Fitting an antibody to a DUF1876 domain-containing protein

How does an antibody grip a surface where greasy and charged side chains lie side by side? This site on a DUF1876 domain-containing protein from Streptomycetaceae mixes aromatic rings, acids and bases across strands and a helical stretch. Covering a ring is usually favorable, but covering a charge strips away water that a polar partner must replace.

Target sequence: MPRTGEWSVRLYLFEEDRTTKARMVLDTGTASLTGHGSAQCRPEDVDVPEIGDELAGSRAMSDLAAQLMKTAYDDLDGVRASAHGRRRESDRPLGHPVT

Starting antibody Fv: VH: EVQLVESGGGLVQPGGSLRLSCAASGFTSEYYIMHWVRQAPGKGLEWVASIYTRLGDTYYADSVKGRFTISADTSKNTAYLQMNSLRAEDTAVYYCAREDSAPFIIYWGQGTLVTVSS VL: DIQMTQSPSSLSASVGDRVTITCRASQSVVEFLAWYQQKPGKAPKLLIYSADNLASGVPSRFSGSRSGTDFTLTISSLQPEDFATYYCQQNLHFRLTFGQGTKVEIK

The predicted pose of the binder on its target:
Amino acid sequence: MPRTGEWSVRLYLFEEDRTTKARMVLDTGTASLTGHGSAQCRPEDVDVPEIGDELAGSRAMSDLAAQLMKTAYDDLDGVRASAHGRRRESDRPLGHPVT
Amino acid sequence: EVQLVESGGGLVQPGGSLRLSCAASGFTSEYYIMHWVRQAPGKGLEWVASIYTRLGDTYYADSVKGRFTISADTSKNTAYLQMNSLRAEDTAVYYCAREDSAPFIIYWGQGTLVTVSS
Amino acid sequence: DIQMTQSPSSLSASVGDRVTITCRASQSVVEFLAWYQQKPGKAPKLLIYSADNLASGVPSRFSGSRSGTDFTLTISSLQPEDFATYYCQQNLHFRLTFGQGTKVEIK
Repeated sequence: MPRTGEWSVRLYLFEEDRTTKARMVLDTGTASLTGHGSAQCRPEDVDVPEIGDELAGSRAMSDLAAQLMKTAYDDLDGVRASAHGRRRESDRPLGHPVT
Repeated sequence: EVQLVESGGGLVQPGGSLRLSCAASGFTSEYYIMHWVRQAPGKGLEWVASIYTRLGDTYYADSVKGRFTISADTSKNTAYLQMNSLRAEDTAVYYCAREDSAPFIIYWGQGTLVTVSS
Repeated sequence: DIQMTQSPSSLSASVGDRVTITCRASQSVVEFLAWYQQKPGKAPKLLIYSADNLASGVPSRFSGSRSGTDFTLTISSLQPEDFATYYCQQNLHFRLTFGQGTKVEIK
């Protein structure tokens, strides 16, 4: 049956001493994942906070995306193992165990 | 159940070095944030250092920058605090504290005592 | 640096009293604030996470709230086992910052 899902994502930016730090939180309703990123303005460059925000935010998104991808593949391995009755070692989960 | 166990504390002279270890068990996430937090006798909690194990980012309190190094070996589920050039004011119980992919909950170990005295 | 200003530094109350402890962040930490209870010789024990979520196994007499950068821990009916020091702590990013602590003494 078709269904609509909705997830929330919040990105937090924190600037200190020419460095921007980013924390991204994904809430799927059943799980919570966090991605992190940072960006530092070189001493010789003009400090433009918007550029630091863009770089740190982008890096936090990439970090979260990688973790979400890994979660999906771990869950998929768990489903495959259950379907096969866990008979073969070649069906072992990739990366994190499924909870 | 999750567990964190600190070790490596002891008595050391000023200027000396000590390495603390934090062994983790029972956690399911591969990547995490590890913190070291200390508490001097009769005093409050003071953050010391943090490491984000996926990217290797490290952060230090000003009071320990250049003297302490945090690291982690994720294959051994163990984090470390290398403490060099120790001073009397570094005397404290040192806790490790782990923050998994649910960053709103931090798990604490039991602490290990470091005493810096002549 | 984010500073966490906690008040009062100590208080005395009777069993059954409503106790309120406040913590102010010097800048927004959104909801990333936790409350801990610590008894002598023990590690801090988590009470409240993300400003107002009760940690597992913590009695329902404990609650947390947020108004902007002001955070409150409330014990609705103080019990003898609640004698302890309480700390607020922010974890918006990797640097943790703690309040200086509030010692709660039972009359």

All structures and outcomes here are computed, so each verdict rests on prediction rather than experiment. H: and L: mark the binder's heavy and light chains, and unprefixed residues belong to the target. Numbering runs sequentially along each chain. Each mutant is made from the current lead, initially the starting design, and only improvements are carried forward.

Problem. Does binding survive L:H93L intact?

Solution. Yes, it is predicted to stay intact. The CDR-L3 histidine rests against F14, and leucine keeps that contact while also reaching K21 and R23. Either side chain seems adequate to cover the ring, and the histidine stays.

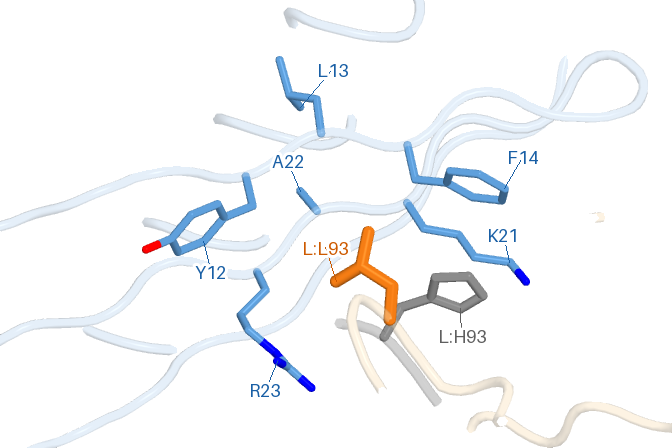
L:H93L near F14, K21 and R23, with the old side chain gray, the new one orange and target residues blue. Each close-up shows one of several predicted models, with close polar atoms joined by dashes; the text follows the consensus of the predictions, so the two can differ.

Problem. Would H:S29G make the binder better?

Solution. Probably not; predicted binding looks unchanged. Neither serine nor glycine at this CDR-H1 position keeps a steady hold on the target, so there is apparently little to gain or lose.

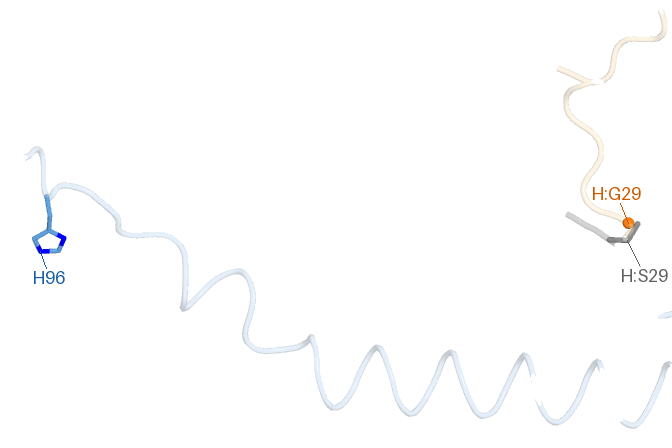
H:S29G, with target residue H96.

Problem. Rank L:F94P against the current lead: which binds the target more strongly?

Solution. Neither; they are predicted to be equivalent. The CDR-L3 phenylalanine leans on H36, whereas proline meets F14 in a shifted pose. L:F32 gains contact with V25, but H:R54 leaves Q67 and L:L92 loses its backbone hydrogen bond to R23. The changes may simply cancel.

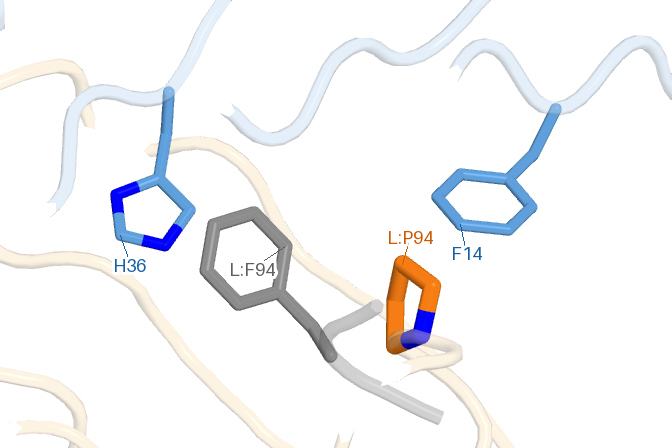
L:F94P, with F14 and H36.

Problem. Could you say whether, after L:V30D, the binder attaches better than before?

Solution. Yes, it is predicted to attach better. The CDR-L1 valine only lies against Y12. Aspartate preserves that contact, hydrogen-bonds to the tyrosine and forms a salt bridge with R10. A short acid plausibly suits this spot because it satisfies both polar neighbors. Elsewhere, L:F32 now touches R10, L:F94 touches A22 and H:F104 touches T34. This mutant becomes the current lead.

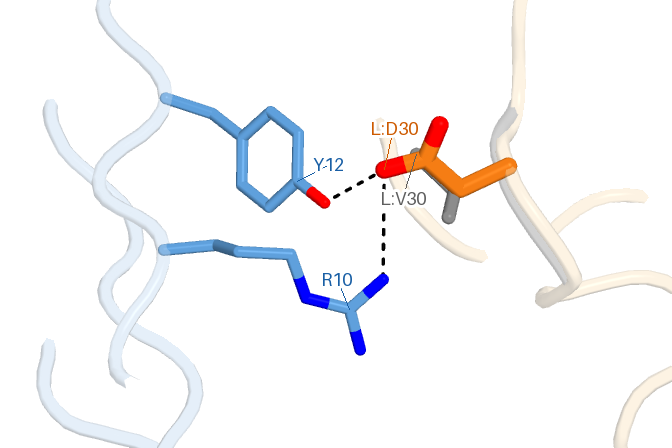
L:V30D beside R10 and Y12, with the old binder laid onto the new pose.

Problem. Does binding survive H:Y59Q/L:F32S intact?

Solution. No, predicted binding weakens. In CDR-H2, glutamine touches K21 as tyrosine does. In CDR-L1, serine gives up the phenylalanine's contact with R10, and the neighboring salt bridge from L:E31 to R10 disappears. That casts suspicion on the lost light-chain ring, although a double mutant cannot settle the blame.

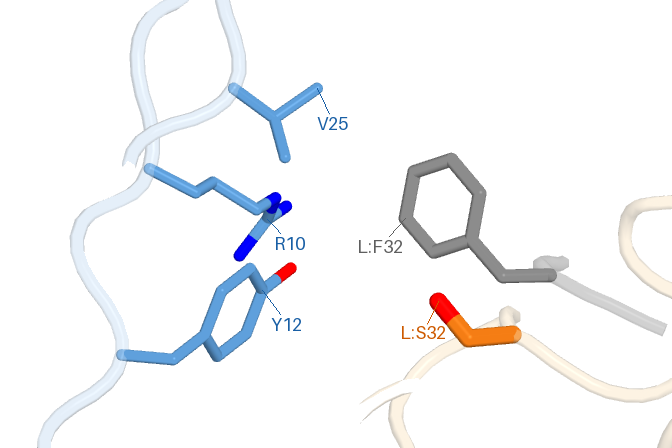
L:F32S, with R10, Y12 and V25.

Problem. Would H:Y52S make the binder better?

Solution. Probably not; the prediction looks worse. This CDR-H2 tyrosine fits against H36 and D63 and hydrogen-bonds to D63. Serine makes no lasting contact. It also has a hydroxyl, but presumably lacks the reach and broad surface that the ring supplies.

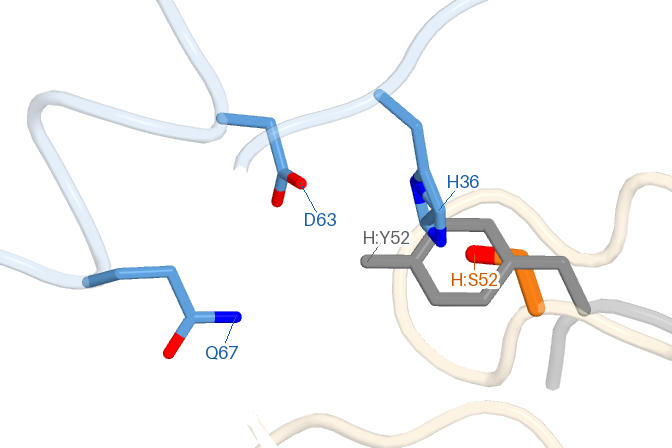
H:Y52S, with H36, D63 and Q67.

Problem. Rank H:D57N against the current lead: which binds more strongly?

Solution. The current lead is predicted to bind more strongly. Its CDR-H2 aspartate hydrogen-bonds to S38, while asparagine merely grazes G37 and S38. The two are nearly the same size, which suggests that the charged carboxylate is the better acceptor here.

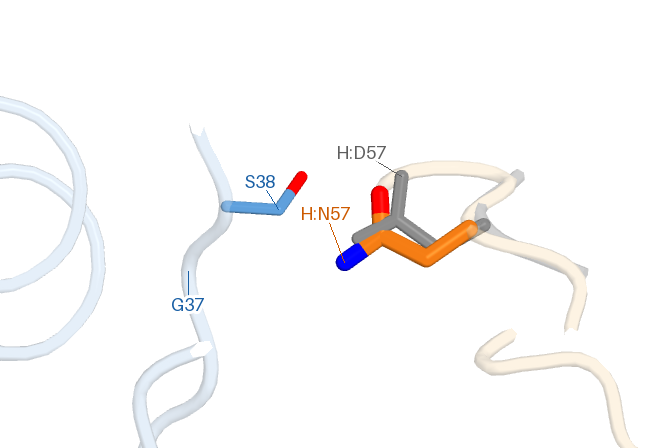
H:D57N, with G37 and S38.

Problem. After L:F32W, does the binder attach better than before?

Solution. No, it is expected to attach about as before. Tryptophan trades the phenylalanine's contact with R10 for contacts with Y12 and V25, plus a hydrogen bond to Y12. This CDR-L1 position seems to accommodate a larger ring without profiting from it, and phenylalanine stays.

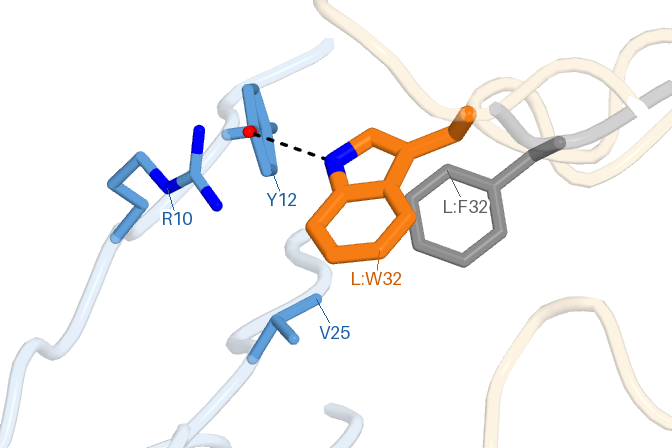
L:F32W, with R10, Y12 and V25.

Problem. Does binding survive L:F32A intact?

Solution. No, modelled binding weakens. Alanine loses touch with R10, the L:E31 salt bridge breaks as it does in the serine mutant, and H:F104 parts from R23 and T34. Since tryptophan is tolerated, a bulky ring here probably both covers the target and steadies its neighbors.

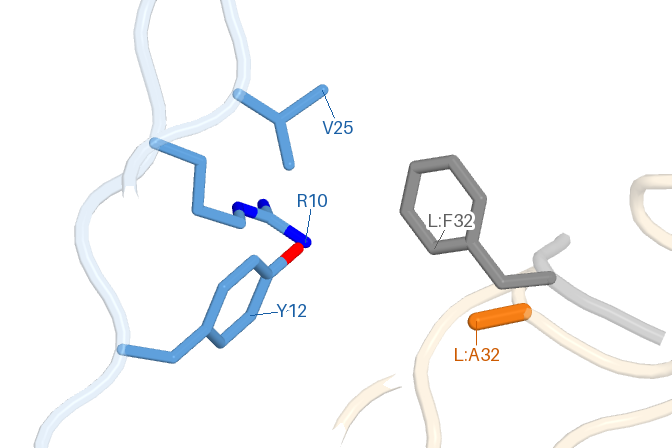
L:F32A, with R10, Y12 and V25.

Problem. Would H:R54L/L:D30W make the binder better?

Solution. Probably not; predicted binding looks far worse. In the current lead, the CDR-H2 arginine pairs with D63, and the CDR-L1 aspartate engages R10 and Y12. Hydrophobic replacements can form neither salt bridge, which is a likely cause. However, the mutant cannot be placed reliably on the target, so its contacts and each mutation's share of the loss are unknown.

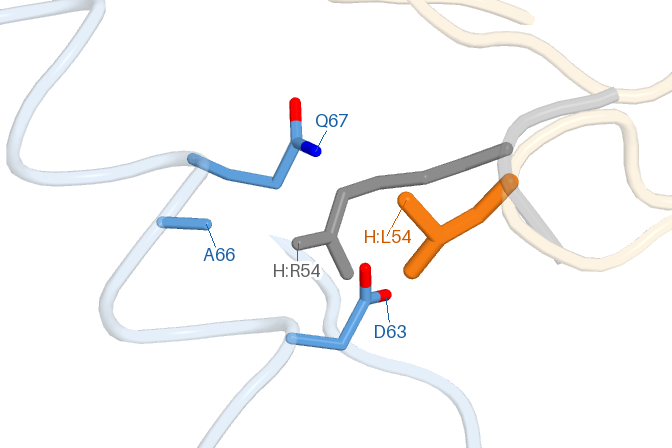
H:R54L near D63, A66 and Q67, with the mutant laid onto the earlier design's pose.

Problem. Rank L:N91F against the current lead: which binds more strongly?

Solution. Neither; their computed binding looks equivalent. The CDR-L3 asparagine has a backbone hydrogen bond to R23, whereas phenylalanine only brushes that residue, and H:F104 loses contact with V25. The contacts do not explain why these losses are tolerated.

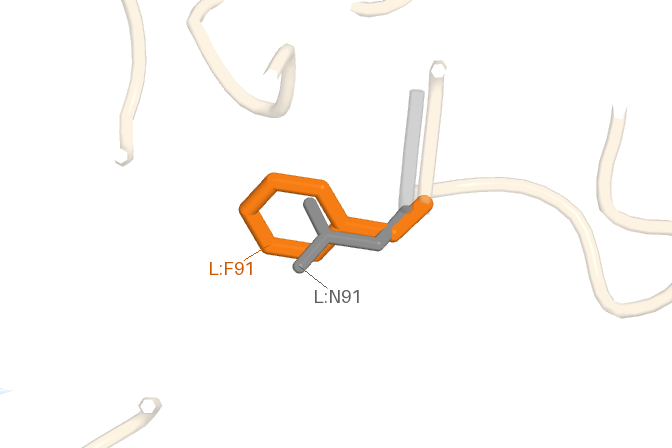
L:N91F, with no target residue close enough to be drawn.

Problem. Could you say whether, after H:Y31W/L:R95K, the binder attaches better than before?

Solution. Yes, it is predicted to attach better. The CDR-H1 tyrosine scarcely reaches Q67, but the broader tryptophan lies against both Q67 and K70 on the helix, and H:E30 also settles against K70. In CDR-L3, an arginine near the like-charged K21 gives way to a lysine that pairs with E16. Fuller packing, better charge matching or both could be responsible. Both mutations enter the current lead.

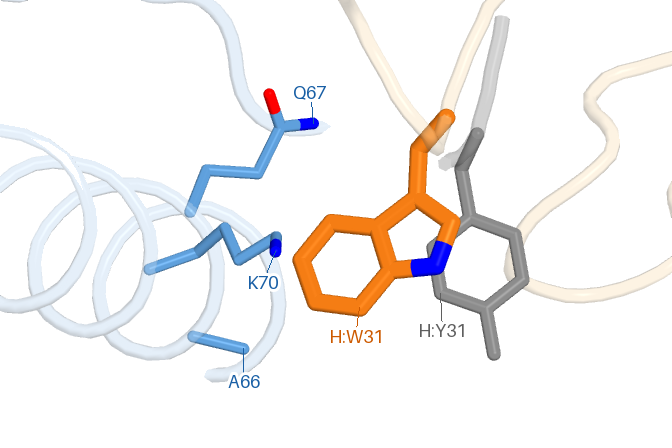
H:Y31W, with A66, Q67 and K70.

Problem. Does binding survive H:P103L intact?

Solution. Yes, it is computed to remain intact. The CDR-H3 proline sits on S32, L33 and T34, while leucine covers V25 and T34. One nonpolar contact patch seems to substitute for another, with no net change even though H:E30 loses its salt bridge to K70. Proline stays.

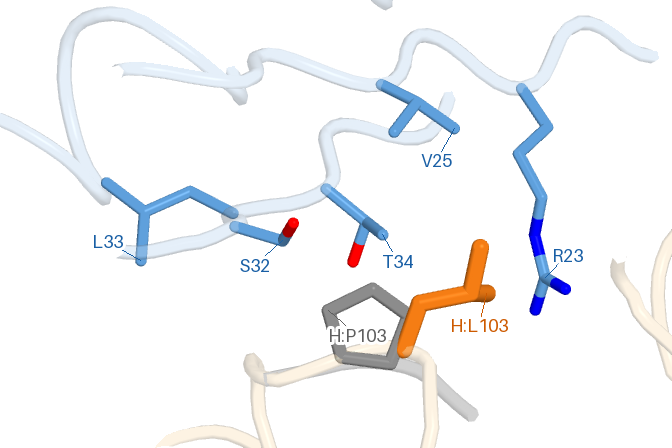
H:P103L, with V25, S32, L33 and T34.

Problem. Would H:Y59G make the binder better?

Solution. Probably, yes; predicted binding improves. The CDR-H2 tyrosine rests against K21, and glycine has no stable contact, but the adjacent H:T58 gains a backbone hydrogen bond to K21. Removing the ring, or freeing the backbone, may let the lysine find a more suitable polar partner. This mutant becomes the current lead.

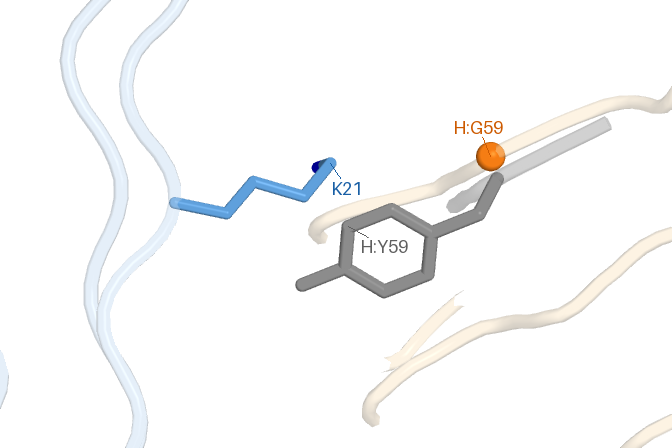
H:Y59G, with K21.

Problem. Rank L:D30V/L:N91G against the current lead: which binds more strongly?

Solution. The current lead is predicted to bind far more strongly. Valine in CDR-L1 still touches Y12 but forfeits the hydrogen bond to it and the salt bridge with R10. Glycine in CDR-L3 retains the backbone hydrogen bond to R23. The earlier gain from L:V30D implicates the missing acid, though a loop loosened by glycine may add to the loss.

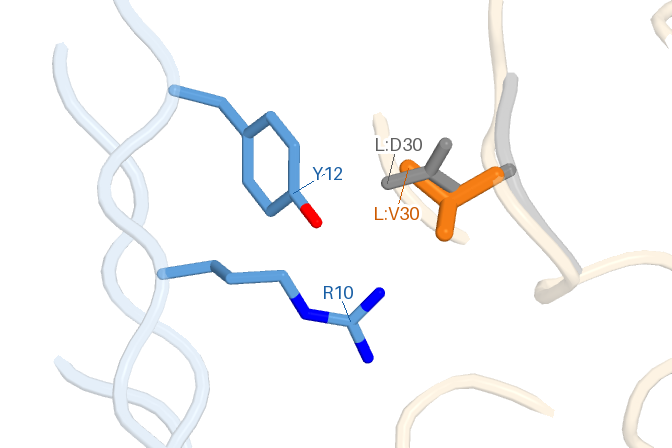
L:D30V, with R10 and Y12.

Problem. After H:E99Q/L:K95R, does the binder attach better than before?

Solution. No, it is expected to attach less well. The CDR-H3 glutamate forms a salt bridge with R23, which neutral glutamine hardly touches. In CDR-L3, the lysine by now only skims E16, and arginine makes a salt bridge there. Losing the R23 pairing plausibly outweighs that gain, but neither mutation is tested alone.

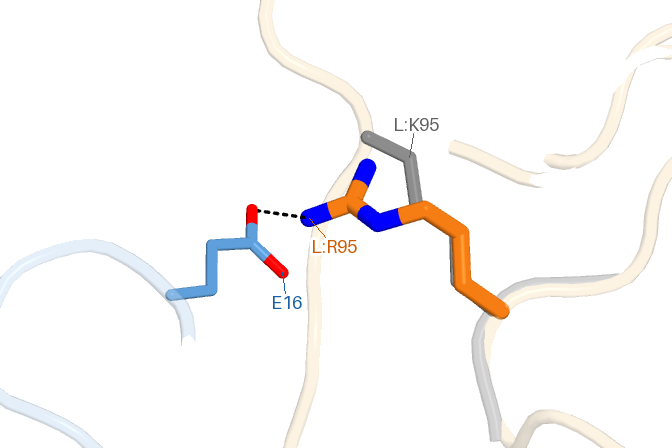
L:K95R, with E16.

The best design overall carries H:Y31W/H:Y59G/L:V30D/L:R95K. It is predicted to bind far better than the starting design, with moderate confidence in the modelled interface.

Final sequences: VH: EVQLVESGGGLVQPGGSLRLSCAASGFTSEWYIMHWVRQAPGKGLEWVASIYTRLGDTGYADSVKGRFTISADTSKNTAYLQMNSLRAEDTAVYYCAREDSAPFIIYWGQGTLVTVSS VL: DIQMTQSPSSLSASVGDRVTITCRASQSVDEFLAWYQQKPGKAPKLLIYSADNLASGVPSRFSGSRSGTDFTLTISSLQPEDFATYYCQQNLHFKLTFGQGTKVEIK

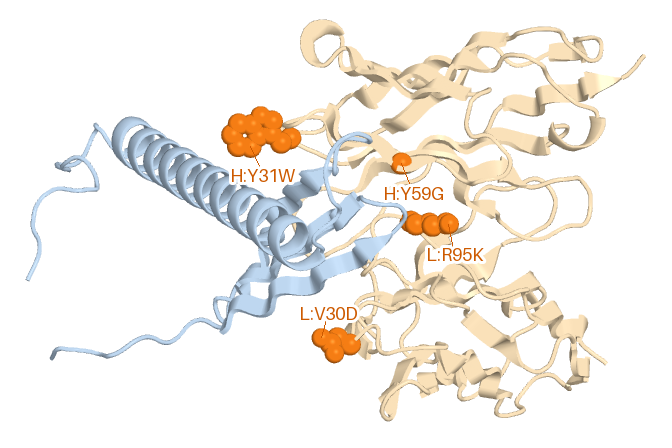
The final complex, with the target pale blue, the binder pale orange and side chains that differ from the start as orange spheres.

The predictions favor a binder that answers this target's charges and lays rings beside them. On the strands, that means aspartate at L:30 for R10 and Y12, supported by L:E31 and a large aromatic at L:32. It also means aspartate at H:57 for S38 and probably glutamate at H:99 for R23. Near K21, glycine at H:59 does better than tyrosine.

On the helix, the predictions favor tyrosine at H:52 against D63. Arginine at H:54 for D63 and tryptophan at H:31 over Q67 and K70 also look suitable, though their support, like that for lysine at L:95 near the strands, comes only from double mutants.

Positions H:29, H:103, L:91, L:93 and L:94 tolerate the single mutations tried, without benefit. To preserve predicted binding, avoid shrinking the rings at L:32 and H:52, turning the interface acids into amides, or replacing salt-bridging residues with hydrophobic ones.